Mutations in a minibinder against an Opitutae ACT domain-containing protein

The binder covered a patch on an ACT domain-containing protein from Opitutae, made up of two helices and their adjoining loops. The patch offered a phenylalanine, a proline and an alanine for nonpolar packing, among polar and charged side chains.

Target sequence: MPLVIQLLPGEFAIARLPADAAIPDWARSTVFSATTRTTDELSILCPAVQIPPAVKHEAGWRLFKLRGPFNFTETGILSSVLDPLAFSRISILAHSTFDTDYVLVKQAQVEDAVRTLRNAEHTVERLT

Starting binder, 64 residues: RNESYKNPQDMTVEEFLRYMDRRFEREVRRLRGSPEAEERIAEARRYYARMIAIRLDAQRRAAQ

The two are predicted to dock like this:
Amino acid sequence: MPLVIQLLPGEFAIARLPADAAIPDWARSTVFSATTRTTDELSILCPAVQIPPAVKHEAGWRLFKLRGPFNFTETGILSSVLDPLAFSRISILAHSTFDTDYVLVKQAQVEDAVRTLRNAEHTVERLT
Amino acid sequence: RNESYKNPQDMTVEEFLRYMDRRFEREVRRLRGSPEAEERIAEARRYYARMIAIRLDAQRRAAQ
């Protein structure tokens, strides 16, 4: 199923805090942020520049947005993006929201990812 | 322990081709008997052929 996929500008990172930590002010973004709390951790995905150096994090991610919205009963949406990336040996992070899915790839693999997604018949737009 | 599982990332080309073939054959079995089986099977064949091409392109690029 061909999708329109948007590469957002800027670098993102995923940070790890203790499960009982308060959500810090630096976790907010008007572009994209996600916080997930489990019994094991508080995980924060946000623009990399916002994260204090002392916080445990993995940086260097670029953010692809699948242009939605999608109906929850539609199957194969995210897999149609993840399969070609996996088969091209591109590491990813994935994050689902109410309207759509987001996929992140490391900066060094972005051009390979764009090529791969286009070869899978998706449209890739680079946002500035 | 699942010793038969192998991440597609780590497969050889030969292993990957067999993996794609198994997925295609499973899809064919699922589609058999449906009203649009011929069309859906053709779509699946094109999909898996494209996935194979994508993997080979990635391996060719890694070899340069």
């Amino acid at each position: 199923m061909p999708l329109v996929i948007q590469l957002l500008p800027g670098e993102f990172a995923i940070a790890r805090l203790p499960a009982d930590a308060a959500i810090p002010d630096w976790a907010r973004s008007t572009v994209f942020s996600a916080t997930t709390r489990t019994t094991d951790e508080l995980s924060i995905l946000c623009p990399a520049v916002q994260i204090p150096p002392a916080v445990k994090h993995e940086a260097g991610w670029r953010l692809f947005k699948l242009r939605g919205p999608f109906n929850f009963t539609e199957t194969g949406i995210l897999s149609s993006v993840l399969d070609p990336l996996a088969f091209s040996r591109i590491s990813i992070l994935a994050h689902s929201t109410f309207d759509t899915d987001y996929v992140l790839v490391k900066q060094a693999q972005v051009e390979d990812a764009v090529r791969t997604l286009r070869n899978a018949e998706h449209t890739v737009e680079r946002l500035t | 322990r699942n010793e038969s599982y192998k991440n597609p990332q780590d497969m050889t080309v030969e292993e990957f081709l067999r993996y794609m073939d198994r997925r295609f054959e499973r899809e064919v079995r699922r589609l058999r008997g449906s009203p649009e089986a011929e069309e859906r099977i053709a779509e699946a064949r094109r999909y898996y052929a494209r996935m194979i091409a994508i993997r080979l392109d990635a391996q060719r690029r890694a070899a340069q």

All structures and outcomes described here were computed, and none was measured. Each design was made from, and compared with, the best one so far, called the reference.

The first design combined R23I and I54S. Binder Arg23 had formed a salt bridge with target Asp83, and binder Ile54 had rested against target Asn119 and Ala120. When these mutations were made, predicted binding went down sharply. The binder could not be placed reliably, perhaps because it had lost both a charge pair and nonpolar packing.

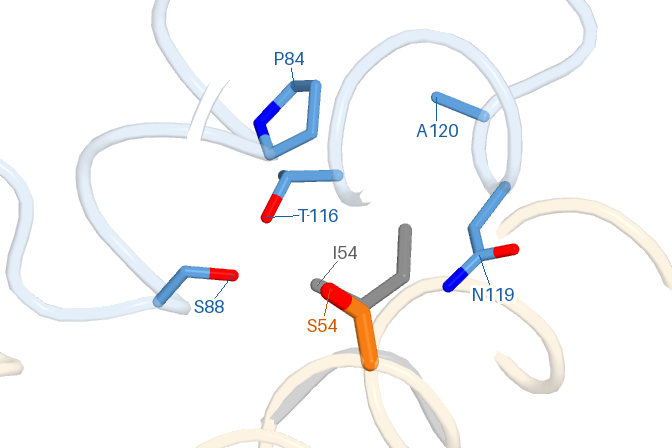
I54S overlaid on the earlier pose, with the old side chain gray, the new one orange, and target Pro84, Ser88, Thr116, Asn119 and Ala120 blue. Here and below, any dashes link polar atoms that lie close in one sampled model; the discussion ignores those that don't recur across predictions.

M51Q and Q59H both lay in the binder's second helix, where Met51 had covered target Pro84 and Phe87 and Gln59 had grazed target Arg89. With this pair, the modelled hold loosened greatly. No dependable pose emerged, and a polar amide probably suited the two nonpolar rings poorly.

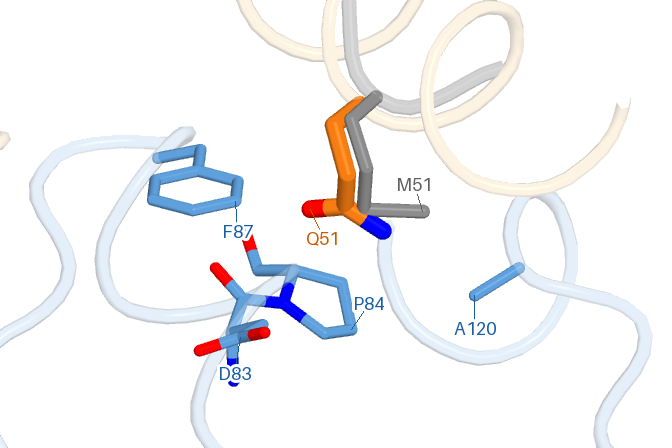
M51Q overlaid on the earlier pose, with target Asp83, Pro84, Phe87 and Ala120.

Another design paired Q59H with Y19D in the binder's first helix, where Tyr19 had leaned on target Phe87. After these mutations, predicted affinity was lower. The pose was uncertain, and either the lost aromatic contact or the histidine could have been responsible.

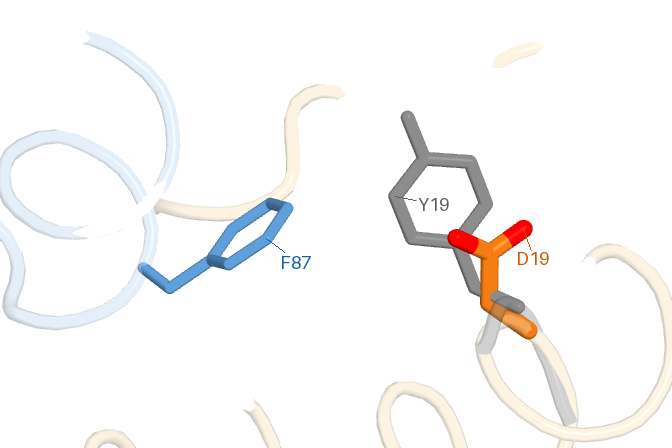
Y19D, with target Phe87.

Y47W and R55W put two tryptophans in the binder's second helix. Tyr47 had hydrogen-bonded to target Asp83, and Arg55 had sat near the similarly charged target Arg89. The pair seemed highly favorable to predicted binding, and this design became the reference. Binder Trp47 lay against target Ser80, Pro84 and Ala120, and binder Trp55 against target Phe87. Binder Met51 and Ile54 gained contacts with target Ala120 and Phe87 respectively, and binder Gln59 hydrogen-bonded to target Arg89. Broader packing and relief of repulsion probably helped, though neither tryptophan was tried alone.

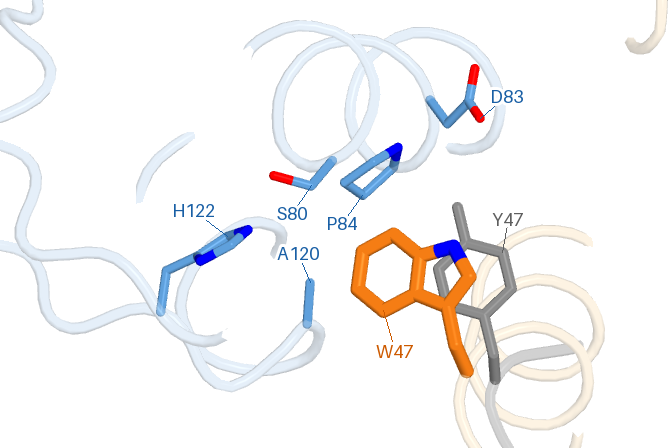
Y47W, with target Ser80, Asp83, Pro84, Ala120 and His122.

R50K, I54L and A58Y came next. On the binder, Arg50 had formed a salt bridge with target Glu121, Ile54 had touched target Phe87, Asn119 and Ala120, and Ala58 had met target Ser88. The mutations severely compromised predicted affinity. No reliable placement was found. Tyrosine may have been too bulky, and even the two conservative swaps could have disturbed a close fit.

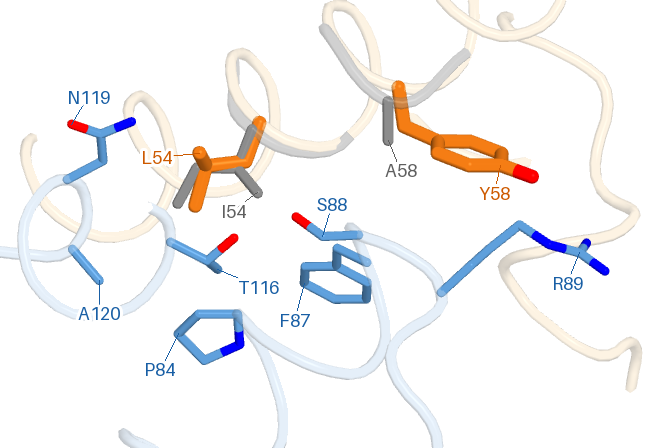
I54L and A58Y, with target Pro84, Phe87, Ser88, Arg89, Thr116, Asn119 and Ala120.

Q9D, R23H and M51Y altered the binder's loop glutamine, whose backbone had bonded to target Arg89, the arginine paired with target Asp83, and the methionine over target Pro84, Phe87 and Ala120. When all three were made, computed binding fell steeply. The pose was unresolved, with a lost salt bridge and crowding by tyrosine both plausible causes.

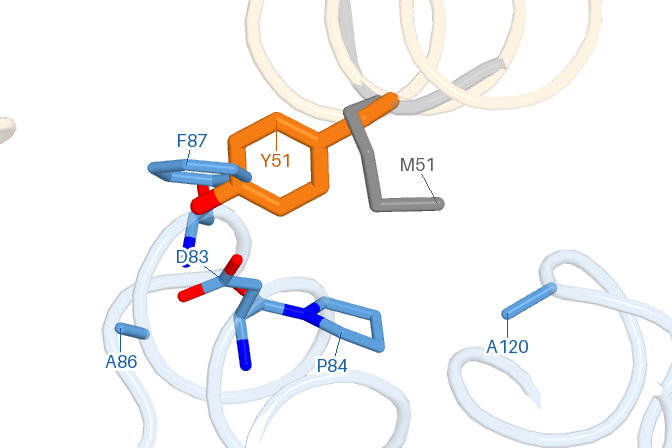
M51Y overlaid on the earlier pose, with target Asp83, Pro84, Ala86, Phe87 and Ala120.

R29E and R50N replaced binder Arg29, which had no lasting target contact, and binder Arg50, the partner of target Glu121. With these mutations, the predicted hold was essentially unchanged, and the reference was kept. Binder Asn50 hydrogen-bonded to the backbone of target Asn119, which may have offset the missing salt bridge.

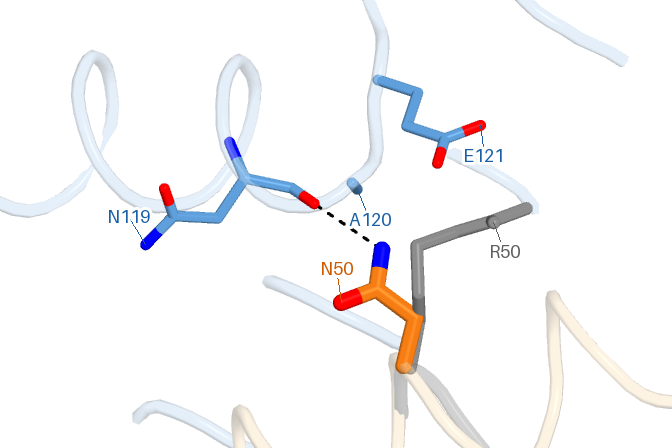
R50N, with target Asn119, Ala120 and Glu121.

R50N was then combined with Y19E and E27Q. On the binder, Arg50 had paired with target Glu121, Tyr19 had touched target Phe87, and Glu27 had made no stable contact. After these mutations, predicted affinity was higher, and all three were carried forward. Binder Glu19 and Gln27 did not steadily engage the target, but target Glu121 took a hydrogen bond from binder Asn50 and a new salt bridge from binder Arg46. That arrangement may have helped, though R50N had brought no gain alongside R29E and could not be credited alone.

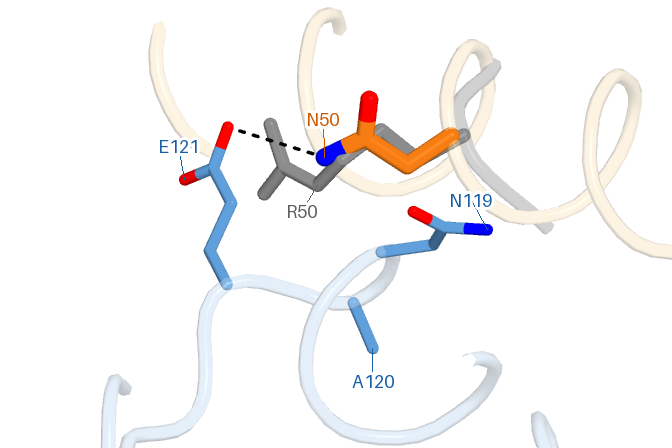
R50N, with target Asn119, Ala120 and Glu121.

N7R and E36D changed two binder loop residues, neither in regular contact with the target. They appeared favorable to modelled binding, and the design became the reference. The new residues made no lasting contacts either, so the interface did not explain the gain.

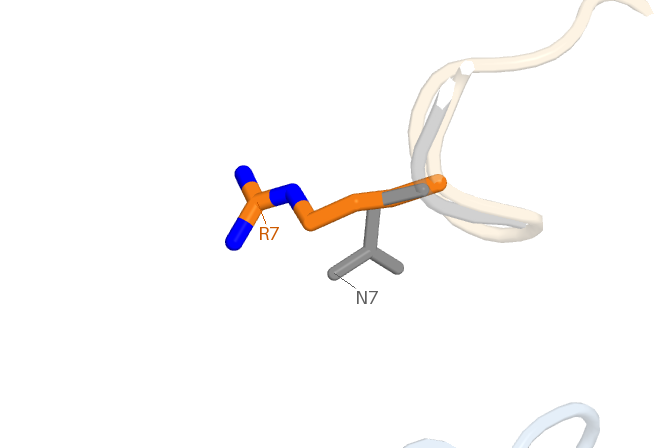
N7R, with no target residue near enough to draw.

M51F and R61H replaced binder Met51, which lay over target Pro84, Phe87 and Ala120, and binder Arg61, which formed a salt bridge with target Asp112 near target Arg115. The mutations cut predicted affinity heavily. The binder had no convincing position. A rigid ring may have fitted less well than flexible methionine, and a mostly neutral histidine would be a poor partner for aspartate.

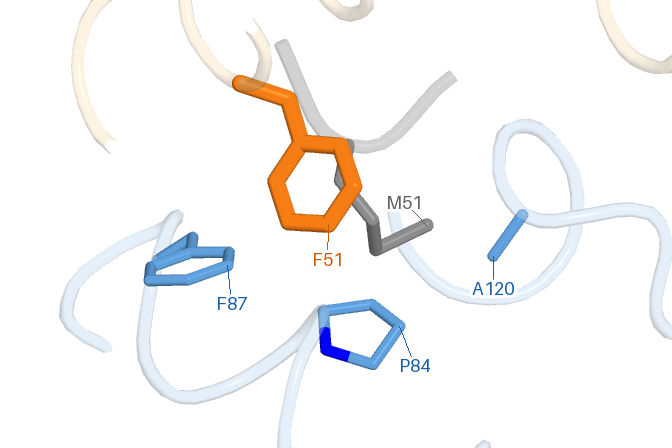
M51F, with target Pro84, Phe87 and Ala120.

P8E and R61Y changed the binder's loop proline, which had touched target Phe87, and the arginine paired with target Asp112. When both were made, predicted binding dropped a long way. Binder Glu8 still reached target Phe87, but binder Tyr61 found no steady partner. Binder Arg46 also lost its bridge to target Glu121, and binder Ile54 a contact it had made with target Thr116. The missing charge pairs probably contributed.

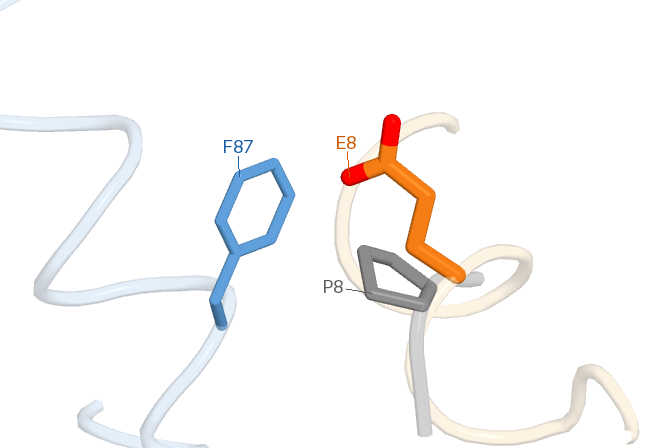
P8E, with target Phe87.

F16W and M20F enlarged two residues of the binder's first helix that had both pressed against target Phe87. With them, the computed hold became far looser. No pose could be trusted, possibly because the space around that ring had no room for more bulk.

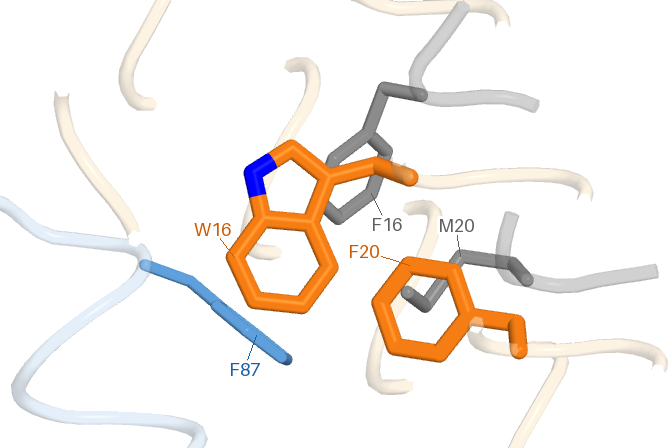
F16W and M20F, with target Phe87.

N50R and A58N followed. Binder Asn50 had hydrogen-bonded to target Glu121, and binder Ala58 had sat against target Ser88. After these mutations, expected affinity was much lower. Binder Arg50 regained its salt bridge, while binder Asn58 touched target Ser88 and Arg89 and hydrogen-bonded to the serine's backbone. However, binder Arg46 lost target Glu121, and binder Ile54 lost target Thr116. The larger side chains may have nudged the helix away from a better fit.

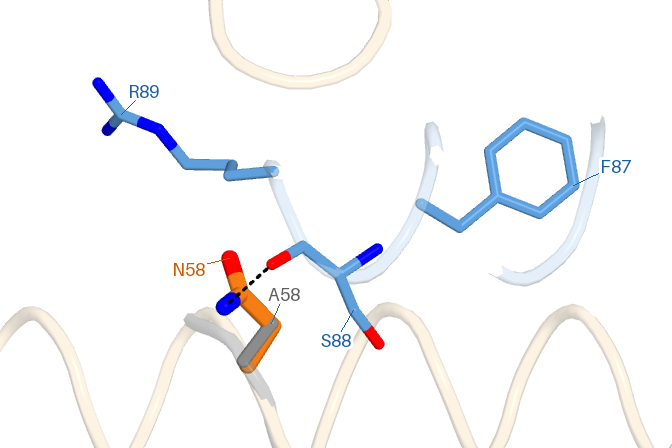
A58N, with target Phe87, Ser88 and Arg89.

M20F, R61K and A62S altered the binder's methionine on target Phe87, its arginine on target Asp112, and an alanine that only brushed target Arg89. The combination seemed strongly unfavorable to predicted binding. The placement was unreliable. Phenylalanine may have crowded the site, or lysine may have failed to reproduce arginine's reach and hydrogen bonding.

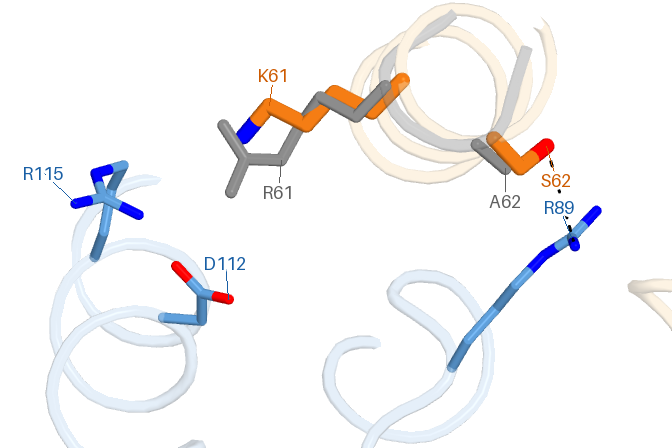
R61K and A62S, with target Arg89, Asp112 and Arg115.

Q9E and M51Y changed binder Gln9, which had lain against target Arg89, and binder Met51, over target Pro84, Phe87 and Ala120. The mutations badly compromised computed affinity. No clear pose resulted. Since glutamate could in principle complement the target's arginine, the bulky tyrosine was the likelier cause.

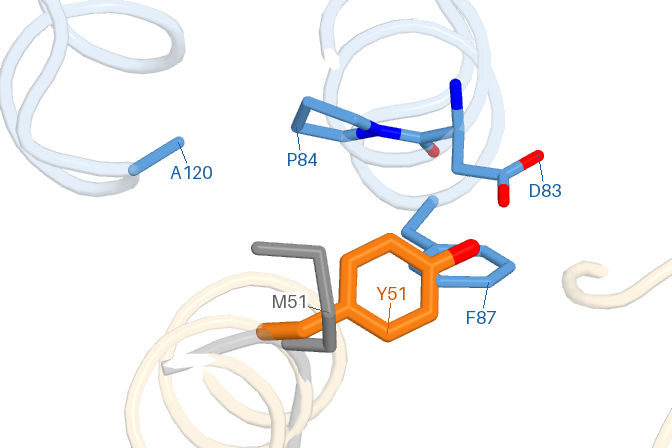
M51Y overlaid on the earlier pose, with target Asp83, Pro84, Phe87 and Ala120.

M20R and I54N made two nonpolar binder positions polar. Met20 had touched target Phe87, and Ile54 had spanned target Phe87, Thr116, Asn119 and Ala120. When these mutations were made, predicted binding went down greatly. The binder took a different pose, with its Arg20 against target Phe87 and its Asn54 hydrogen-bonded to the backbone of target Ser88. The isoleucine had probably helped anchor it across both target helices.

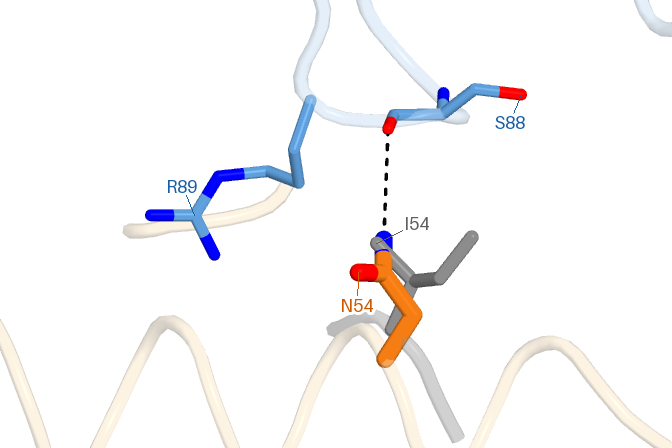
I54N with the old binder overlaid on the new pose, beside target Ser88 and Arg89.

The best design overall was the one completed by N7R and E36D, which also carried Y19E, E27Q, Y47W, R50N and R55W. It had a confidently modelled interface and was predicted to bind far better than the start.

Final sequence: RNESYKRPQDMTVEEFLREMDRRFERQVRRLRGSPDAEERIAEARRWYANMIAIWLDAQRRAAQ

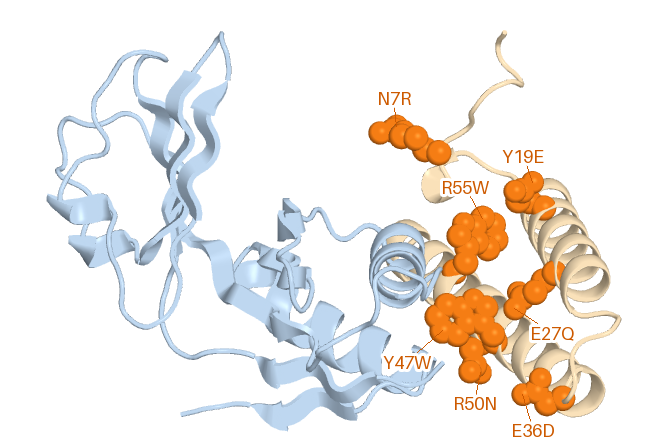
The final complex, with the target pale blue, the binder pale orange, and side chains that differ from the start as orange spheres.

The predictions favored a close nonpolar fit around target Phe87, Pro84 and Ala120, supplied by binder Pro8, Phe16, Met20, Trp47, Met51, Ile54 and Trp55, with a small Ala58 facing target Ser88. Around that core they favored polar partners: binder Arg23 for target Asp83, binder Arg61 for target Asp112, binder Arg46 and Asn50 for target Glu121, and binder Gln9 and Gln59 for target Arg89.

Because mutations always came in groups, preferences at single positions remained inferences. Large rings were favored at binder positions 47 and 55. The predictions argued against extra bulk at 16, 20 or 58, aromatic or polar replacements for Met51, any tested replacement for Ile54, and giving up the arginines at 23 and 61.